Mutational analysis of a minibinder against a Cellvibrio carrier domain-containing protein

The target is a carrier domain-containing protein from an unclassified Cellvibrio.

Target sequence: MSDANVLTPINNRVQPDSVDGVSQRIFFHLKKRIDADYPDFTEPLRSDMSFDYIGLDSVSRVELVTDLANDFGIKLDPTAAYDFVTIGSLAEFVWSEISGTTLDLKKALGV

Starting minibinder sequence: SYPLEFARRLLERYKGKGYSSDTKVEAFRLLIEKYGRTPETIYEIYEIAVDVFGDDPEVVRRAEEIVKAVL

This is the structural model for those sequences.
């Protein structure tokens, strides 16, 4: 069954249905910033990459979190990309905020 | 410092949501595993856990046992 009125972006706020869906949205925003500000970074993005490894500065981290909050229609602490320092860990956190599920803390902390 | 600021924010997620003592202790254990590199940092994270979870004596007792085990 497909419900285009629920899943089709009228205002580009398509809700993901998984952590992977959140990761794909993070990849989208990071790709734009990398193309604009970090052209020498040519690796395909992976969930285990840290924002430090990519070279994302403090402003870019806050802007990433703001983009995600706006995309998903939720409030996010602007420090989230400092708290959860890899793409995958940020995705776990954002997914817990969207879905109301318990944060998978081992995955989010990378322990 | 940043690890301590994060530790407080993380543990506070578990304070008002009806989480079990097991869940709170696990969050503390994982913070010690991640950031507990020195006795000073271990004790500082423990002090935060006592501050956040002081209304749950079982959590405080188990956190103290974890500190003893890693020192």
């Amino acid at each position: 069954m497909s419900d285009a009125n629920v899943l089709t972006p009228i205002n580009n706020r398509v809700q993901p249905d998984s952590v992977d869906g959140v990761s794909q949205r993070i990849f989208f925003h990071l790709k734009k910033r990398i193309d604009a500000d970090y052209p020498d970074f040519t690796e395909p993005l992976r969930s285990d990459m840290s924002f430090d490894y990519i070279g994302l500065d403090s402003v870019s981290r806050v802007e990433l979190v703001t983009d995600l909050a706006n995309d998903f229609g939720i409030k996010l602490d602007p420090t989230a990309a400092y708290d959860f320092v890899t793409i995958g860990s940020l995705a776990e956190f954002v997914w817990s905020e969207i879905s109301g599920t318990t944060l998978d803390l081992k995955k989010a902390l990378g322990v | 410092s940043y690890p301590l600021e994060f530790a407080r924010r993380l543990l506070e997620r578990y304070k008002g949501k009806g989480y079990s003592s097991d869940t709170k202790v696990e969050a503390f254990r994982l913070l010690i595993e991640k950031y507990g590199r020195t006795p000073e940092t271990i004790y500082e994270i423990y002090e935060i856990a006592v501050d956040v979870f002081g209304d749950d004596p079982e959590v405080v007792r188990r956190a103290e046992e974890i500190v003893k085990a890693v020192l």

All structures and binding effects described here are computed by a model, and none is measured.

The first variant combines R13Q and Y19L on the starting design, which serves as the template until a variant improves on it. Binder R13, in helix 1, rests against target F93 and forms a salt bridge with target E97, while binder Y19, in a loop, grazes target T102. The predicted outcome is a large loss of affinity. No reliable bound structure emerges, so the new contacts are unknown. Glutamine cannot keep the charge pairing, but its effect is inseparable from that of Y19L.

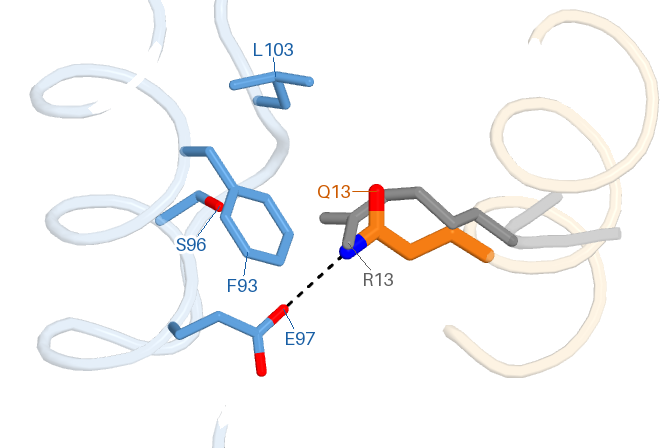
R13Q is shown with target F93, S96, E97 and L103, with the old side chain gray, the new one orange and target residues blue. In every panel, a dashed line is a polar contact in that particular model; only those that persist from model to model count as bonds in the text.

R9H and E33V replace a helix 1 arginine that pairs with target D83 and a helix 2 glutamate that lies against target V111. This variant is predicted to engage the target far less strongly than the template does, and its placement is uncertain. Histidine is shorter than arginine and mostly neutral, so a lost salt bridge is a plausible contributor.

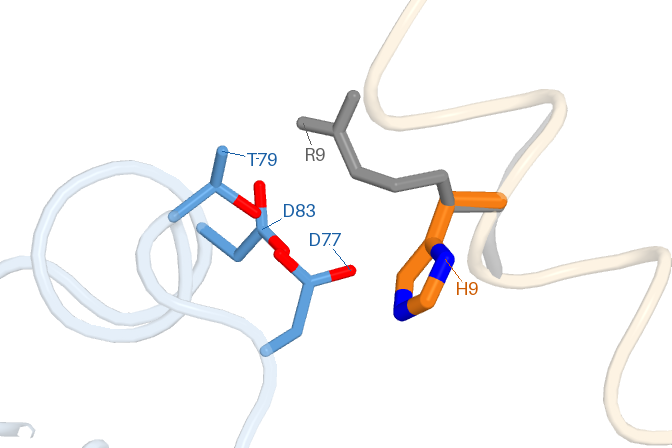
R9H is shown near target D77, T79 and D83, with the variant overlaid on the template's pose.

R9H is next paired with E33I, altering the same contacts with target D83 and V111. Binding-wise, the variant is predicted to be severely impaired, again without a dependable structure. The shared histidine is a suspect, but both variants also put a β-branched residue, generally unfavorable in helices, at binder position 33. Neither isolates the cause.

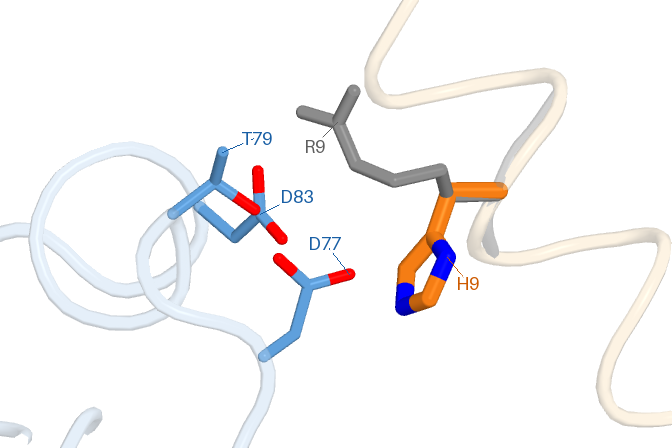
R9H from the R9H/E33I variant is superposed on the template's pose beside target D77, T79 and D83.

A27K lengthens a small helix 2 residue that only brushes target L105. Our model estimates that the mutation greatly diminishes binding. The lysine's contacts cannot be assigned, but a long, charged side chain probably fits poorly in a space suited to a methyl group beside the target's leucine.

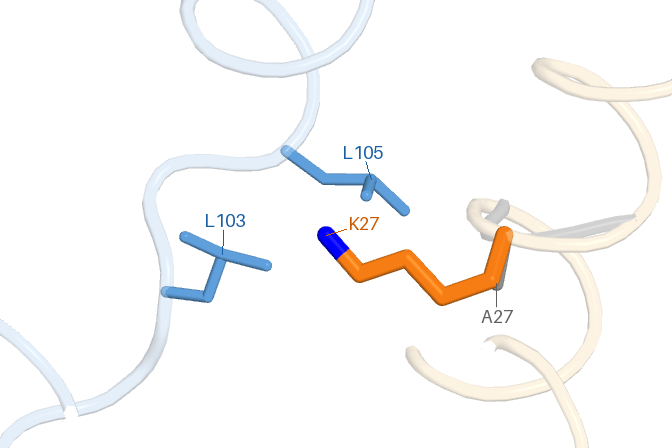
A27K is shown with target L103 and L105, with the variant overlaid on the template's pose.

Y2R changes a helix 1 tyrosine that leans on target Y82 and hydrogen-bonds to the D83 side chain and the backbone of both target residues. For the complex, this is predicted to be a roughly affinity-neutral change, and the template keeps Y2. The arginine still lies against target Y82 and forms a salt bridge with D83, while binder Y14 loses contact with target L105. The new charge pair may offset the lost interactions.

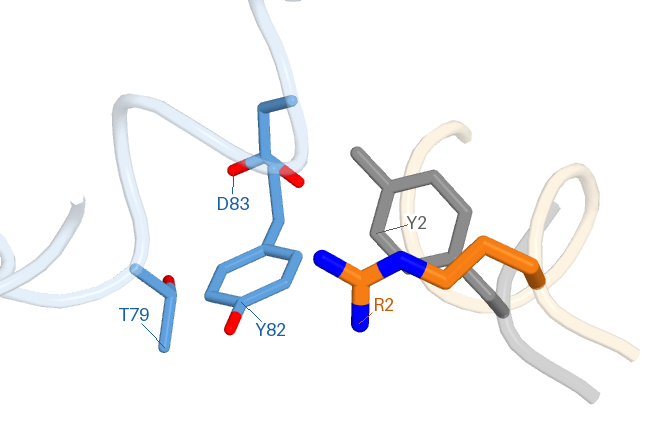
Y2R is shown with target T79, Y82 and D83.

L30D and K34W both fall in helix 2. Binder L30 contacts target L105 and K106, and binder K34 lies along target L109 and V111 while hydrogen-bonding to the L109 backbone. In silico, the pair should sharply lower affinity. No trustworthy complex is obtained. Aspartate would bring a charge to a largely nonpolar contact, and tryptophan lacks lysine's flexible reach, so either could be responsible.

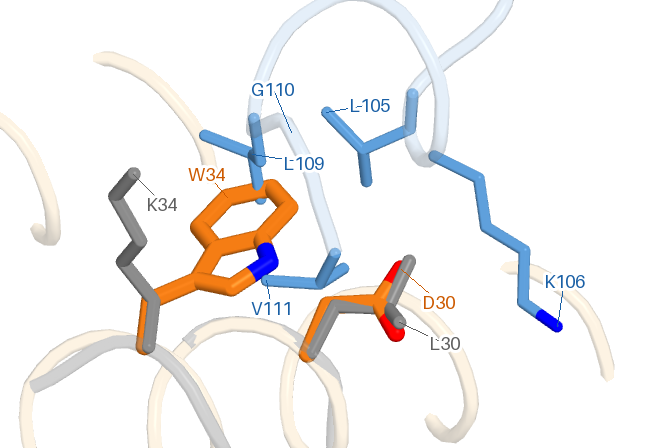
K34W and L30D are overlaid on the template's pose near target L105, K106, L109 and V111.

Y2W and F6Q alter the tyrosine that binds target Y82 and D83 and, one helical turn away, the phenylalanine nestled against target D83, F84 and L109. The prediction is a large loss of affinity, with no well-defined binding mode. Glutamine likely substitutes poorly for a ring between nonpolar side chains, although tryptophan may also disrupt the hydrogen bonds at binder position 2.

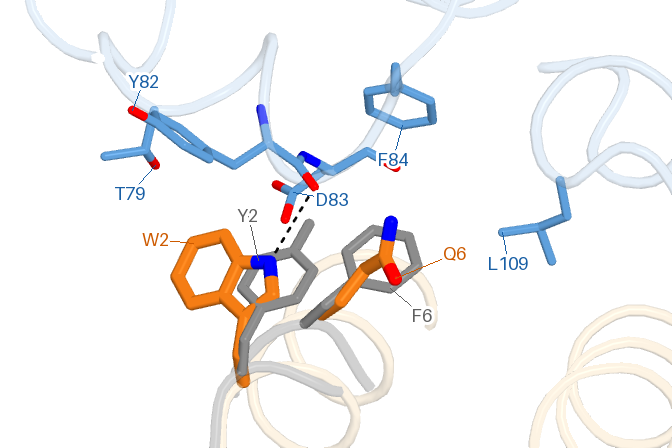
F6Q and Y2W are shown with target Y82, D83, F84 and L109.

K34L alone replaces the lysine that contacts target L109 and V111 and bonds to the L109 backbone. The variant is expected to engage the target much less strongly than the template does, and the model cannot place it reliably. Leucine is hydrophobic but has no side-chain donor, which suggests that nonpolar contact here is insufficient without lysine's reach or amino group.

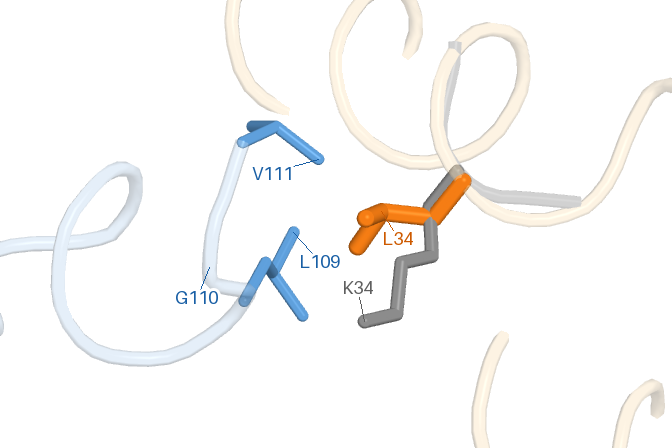
K34L is superposed on the template's pose beside target L109, G110 and V111.

R13V and E33L remove the arginine that meets target F93 and E97 and the glutamate beside target V111. Predicted binding is strongly impaired, and the bound geometry is unresolved. Valine is probably too short to cover target F93 and offers E97 no polar partner, though E33L may share the blame.

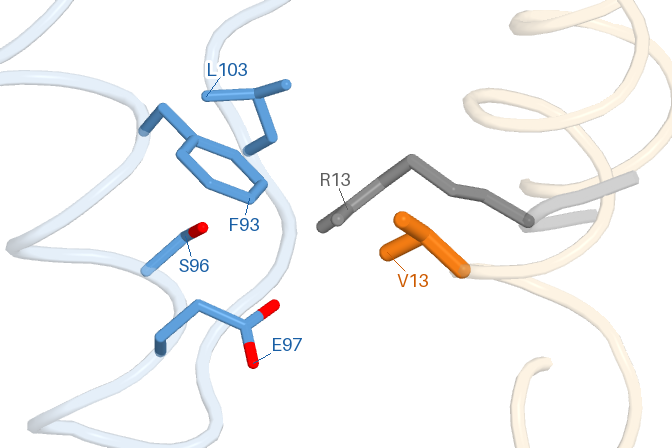
R13V is shown with target F93, S96, E97 and L103.

F6A and R13I change two helix 1 contacts, the ring against target D83, F84 and L109 and the arginine against target F93 and E97. Our model estimates that binding is greatly diminished and gives no credible arrangement of the chains. Alanine would leave much of the ring's space empty, and isoleucine cannot form a salt bridge, but their separate costs are unknown.

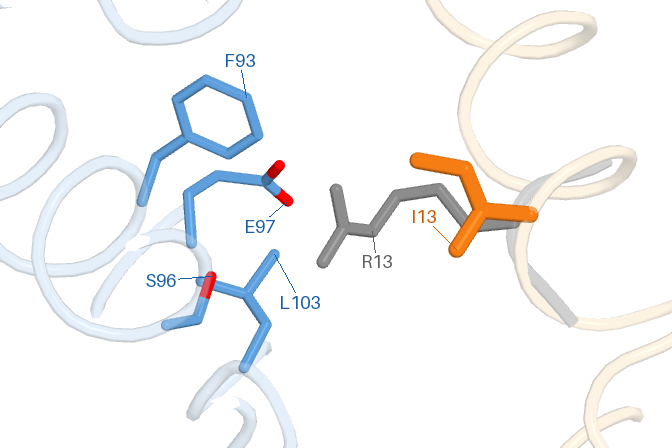
R13I is overlaid on the template's pose near target F93, S96, E97 and L103.

A27V and L30M modify helix 2 where binder A27 skims target L105 and binder L30 presses on target L105 and K106. Together they are predicted to be an affinity-reducing change, though a less severe one than the preceding losses. The new contacts are uncertain. Since both replacements are nonpolar, shape may matter here as well as hydrophobicity.

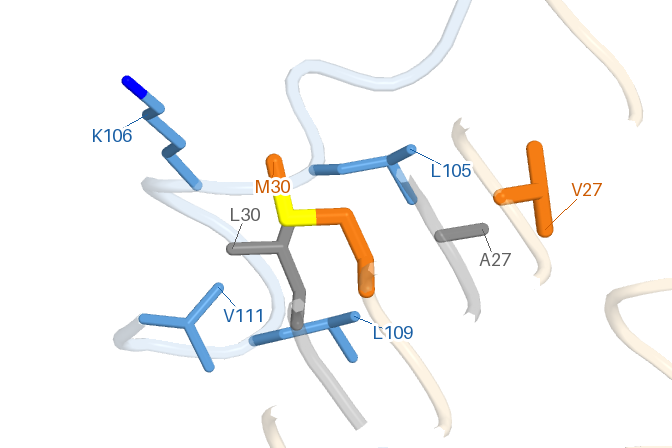
L30M and A27V are shown with target L105, K106, L109 and V111.

R13Y puts an aromatic residue in place of the arginine that contacts target F93 and pairs with target E97. In silico, the mutation should raise affinity, and this variant becomes the template. The tyrosine keeps the contact with target F93 and hydrogen-bonds to E97, while binder Y19 now settles against target T102. A salt bridge is apparently dispensable here. The ring may suit the target's phenylalanine better, with the hydroxyl still supplying a partner for the carboxylate.

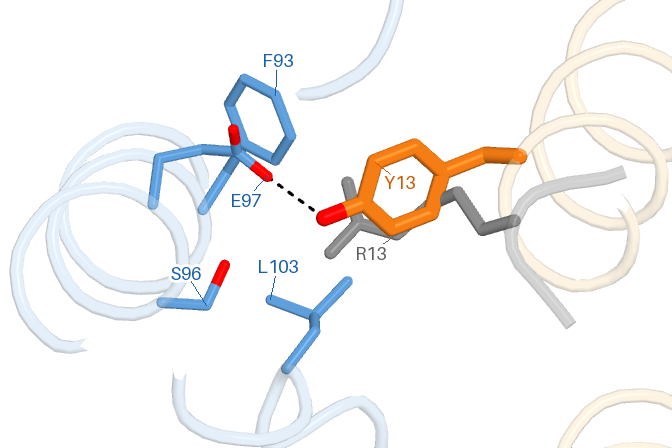
R13Y is shown with target F93, S96, E97 and L103.

On the new template, F6L and Y13F replace the ring against target D83, F84 and L109 and the tyrosine that meets target F93 and E97. The predicted outcome is a large drop in affinity, with no reliable structure to inspect. Y13F removes the hydroxyl available to target E97, and F6L reduces the packing surface. Either or both could account for the drop.

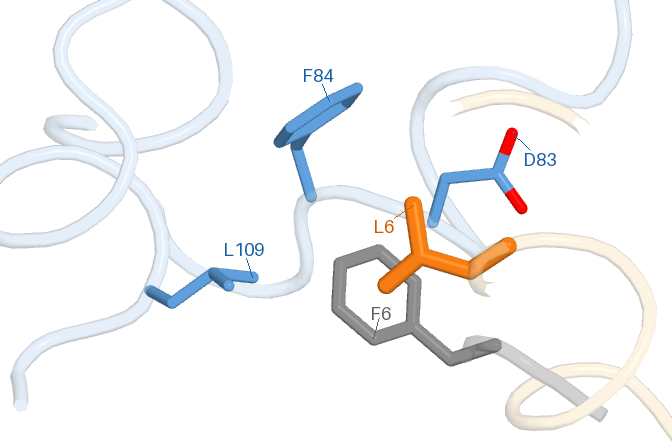
F6L is shown with target D83, F84 and L109.

K34Y exchanges the lysine that lies along target L109 and V111 and donates a hydrogen bond to the L109 backbone. The modelled variant engages the target far less strongly than the template does, and its position is poorly defined. Tyrosine can also donate a hydrogen bond, so this result and K34L together suggest that the site prefers lysine's slender, flexible chain and charged tip.

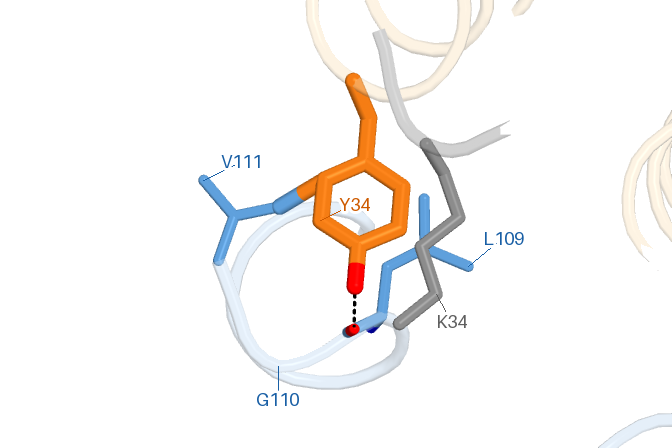
K34Y is shown with target L109, G110 and V111.

Y14A and R37K change a helix 1 tyrosine that touches target L105 and a loop arginine with no consistent target contact. Binding-wise, the variant is predicted to be improved, and both mutations join R13Y in the template. Neither new residue makes a lasting contact with the target. Elsewhere, binder Y19 gains a hydrogen bond to the backbone of target L103, and two contacts of the starting design return: binder Y2 bonds to target D83, and binder L10 meets target L109. Removing the bulky ring may let the neighboring loop sit closer, but the effect appears indirect and cannot be credited to either mutation alone.

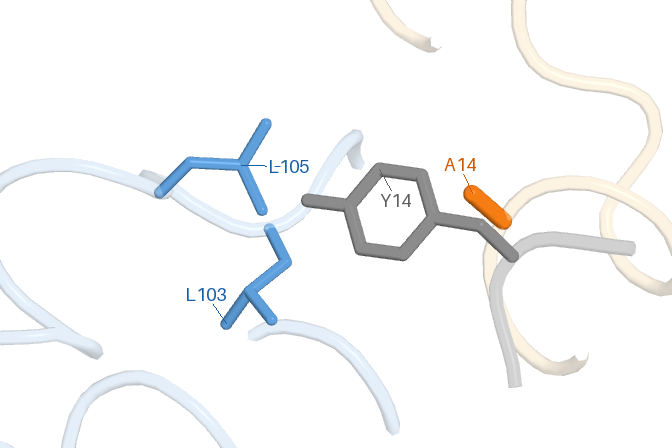
Y14A is shown with target L103 and L105.

Y2K and Y19T replace two binder tyrosines. Y2 hydrogen-bonds to target D83 and the Y82 backbone, while Y19 rests on target T102 and bonds to the L103 backbone. Our model estimates that the pair greatly diminishes binding, and it finds no convincing complex. Threonine is probably too short to reproduce the loop's contacts. The earlier tolerance of Y2R also points toward Y19T, but lysine is not arginine and the template has since changed.

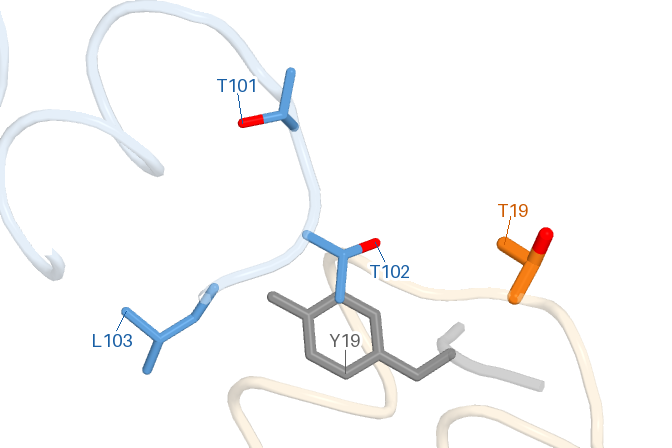
Y19T is shown with target T101, T102 and L103.

F6N places a small amide where the phenylalanine contacts target D83, F84 and L109. For the complex, this is computed to be a strongly affinity-reducing change. The asparagine only grazes target Y82 and D83, binder Y2 loses its hydrogen bonds to those residues, and binder Y13 no longer packs against target E97. Binder R9, Y13 and L31 gain packing with target D83, L103 and L109, respectively, without making up the difference. The ring probably both fills a nonpolar site and holds the start of helix 1 in position.

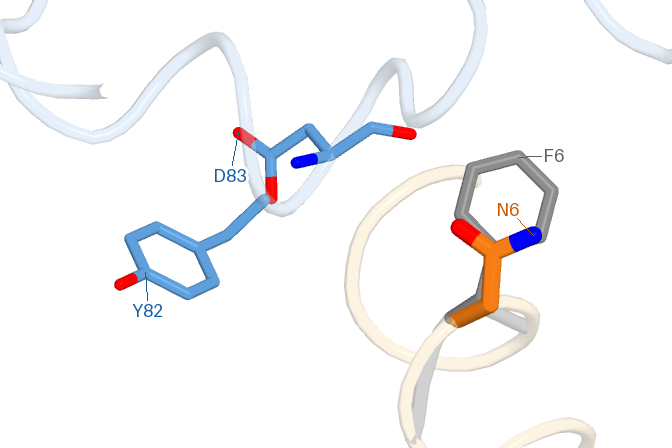
F6N is shown near target Y82 and D83, with the template binder overlaid on the variant's pose.

F6R substitutes a long cationic side chain for the same ring against target D83, F84 and L109. In silico, the mutation should lower affinity, though less drastically than F6N. The arginine lies against target D83 and hydrogen-bonds to the backbone of target D83 and A108. Binder R9 and L31 gain packing with target D83 and L109, respectively, and binder Y2 loses its bond to D83. The added polar contacts seem not to repay the loss of aromatic packing against target F84 and L109.

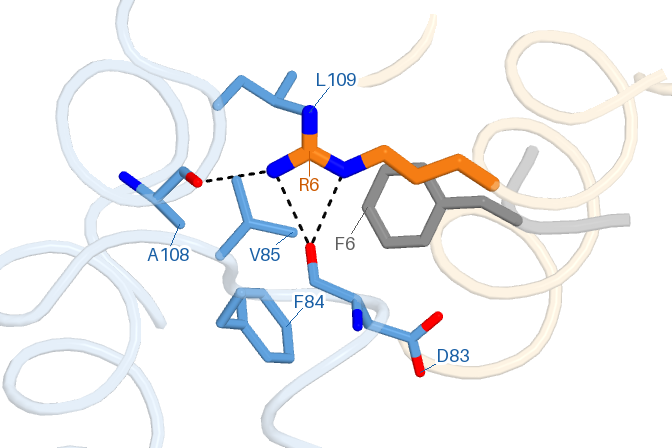
F6R is shown with target D83, F84, V85, A108 and L109.

The best design overall carries R13Y, Y14A and R37K. It is predicted to bind far better than the starting design, and its interface is modelled with confidence.

Final sequence: SYPLEFARRLLEYAKGKGYSSDTKVEAFRLLIEKYGKTPETIYEIYEIAVDVFGDDPEVVRRAEEIVKAVL

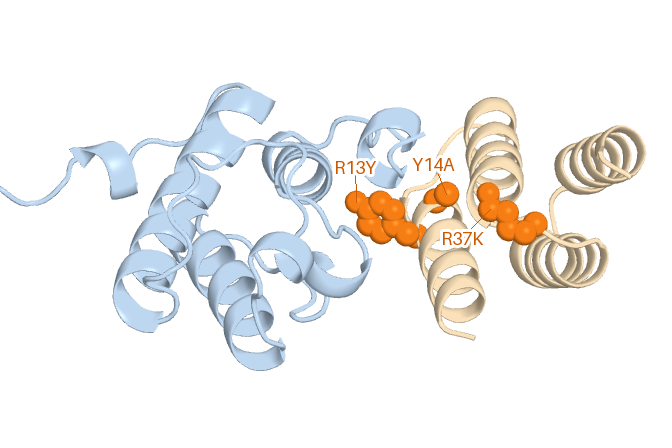
The final complex is shown with the target pale blue, the binder pale orange and the side chains changed by R13Y, Y14A and R37K as orange spheres.

The predictions favor a binder that covers the target's nonpolar F84, F93, L105, L109 and V111 while offering polar partners to D83, E97 and nearby backbone. In binder helix 1, position 6 is best served by phenylalanine, with L10 alongside it against target L105 and L109. Position 13 favors tyrosine, which combines packing against target F93 with a hydrogen bond to E97. Target D83 is met by binder R9 and by position 2, where tyrosine and arginine perform alike in the starting design. Binder K17, which is not varied, forms a salt bridge with target E97 in the final complex.

In the binder's loop, Y19 reaches target T102 and the L103 backbone, and nearby position 14 needs no large side chain, at least in company with R37K. In helix 2, the predictions favor a small A27 beside target L105, leucine at position 30 against target L105, K106, L109 and V111, and lysine at position 34 to reach the target's L109 backbone. Binder E26 and E33 add packing against target L105 and V111, respectively.

The clearest changes to avoid are those predicted to weaken binding on their own: asparagine or arginine at binder position 6, lysine at 27, and leucine or tyrosine at 34. Replacing binder R9, Y19, L30 or E33, or putting glutamine, valine, isoleucine or phenylalanine at position 13, also accompanies predicted losses, but that evidence comes only from paired mutations.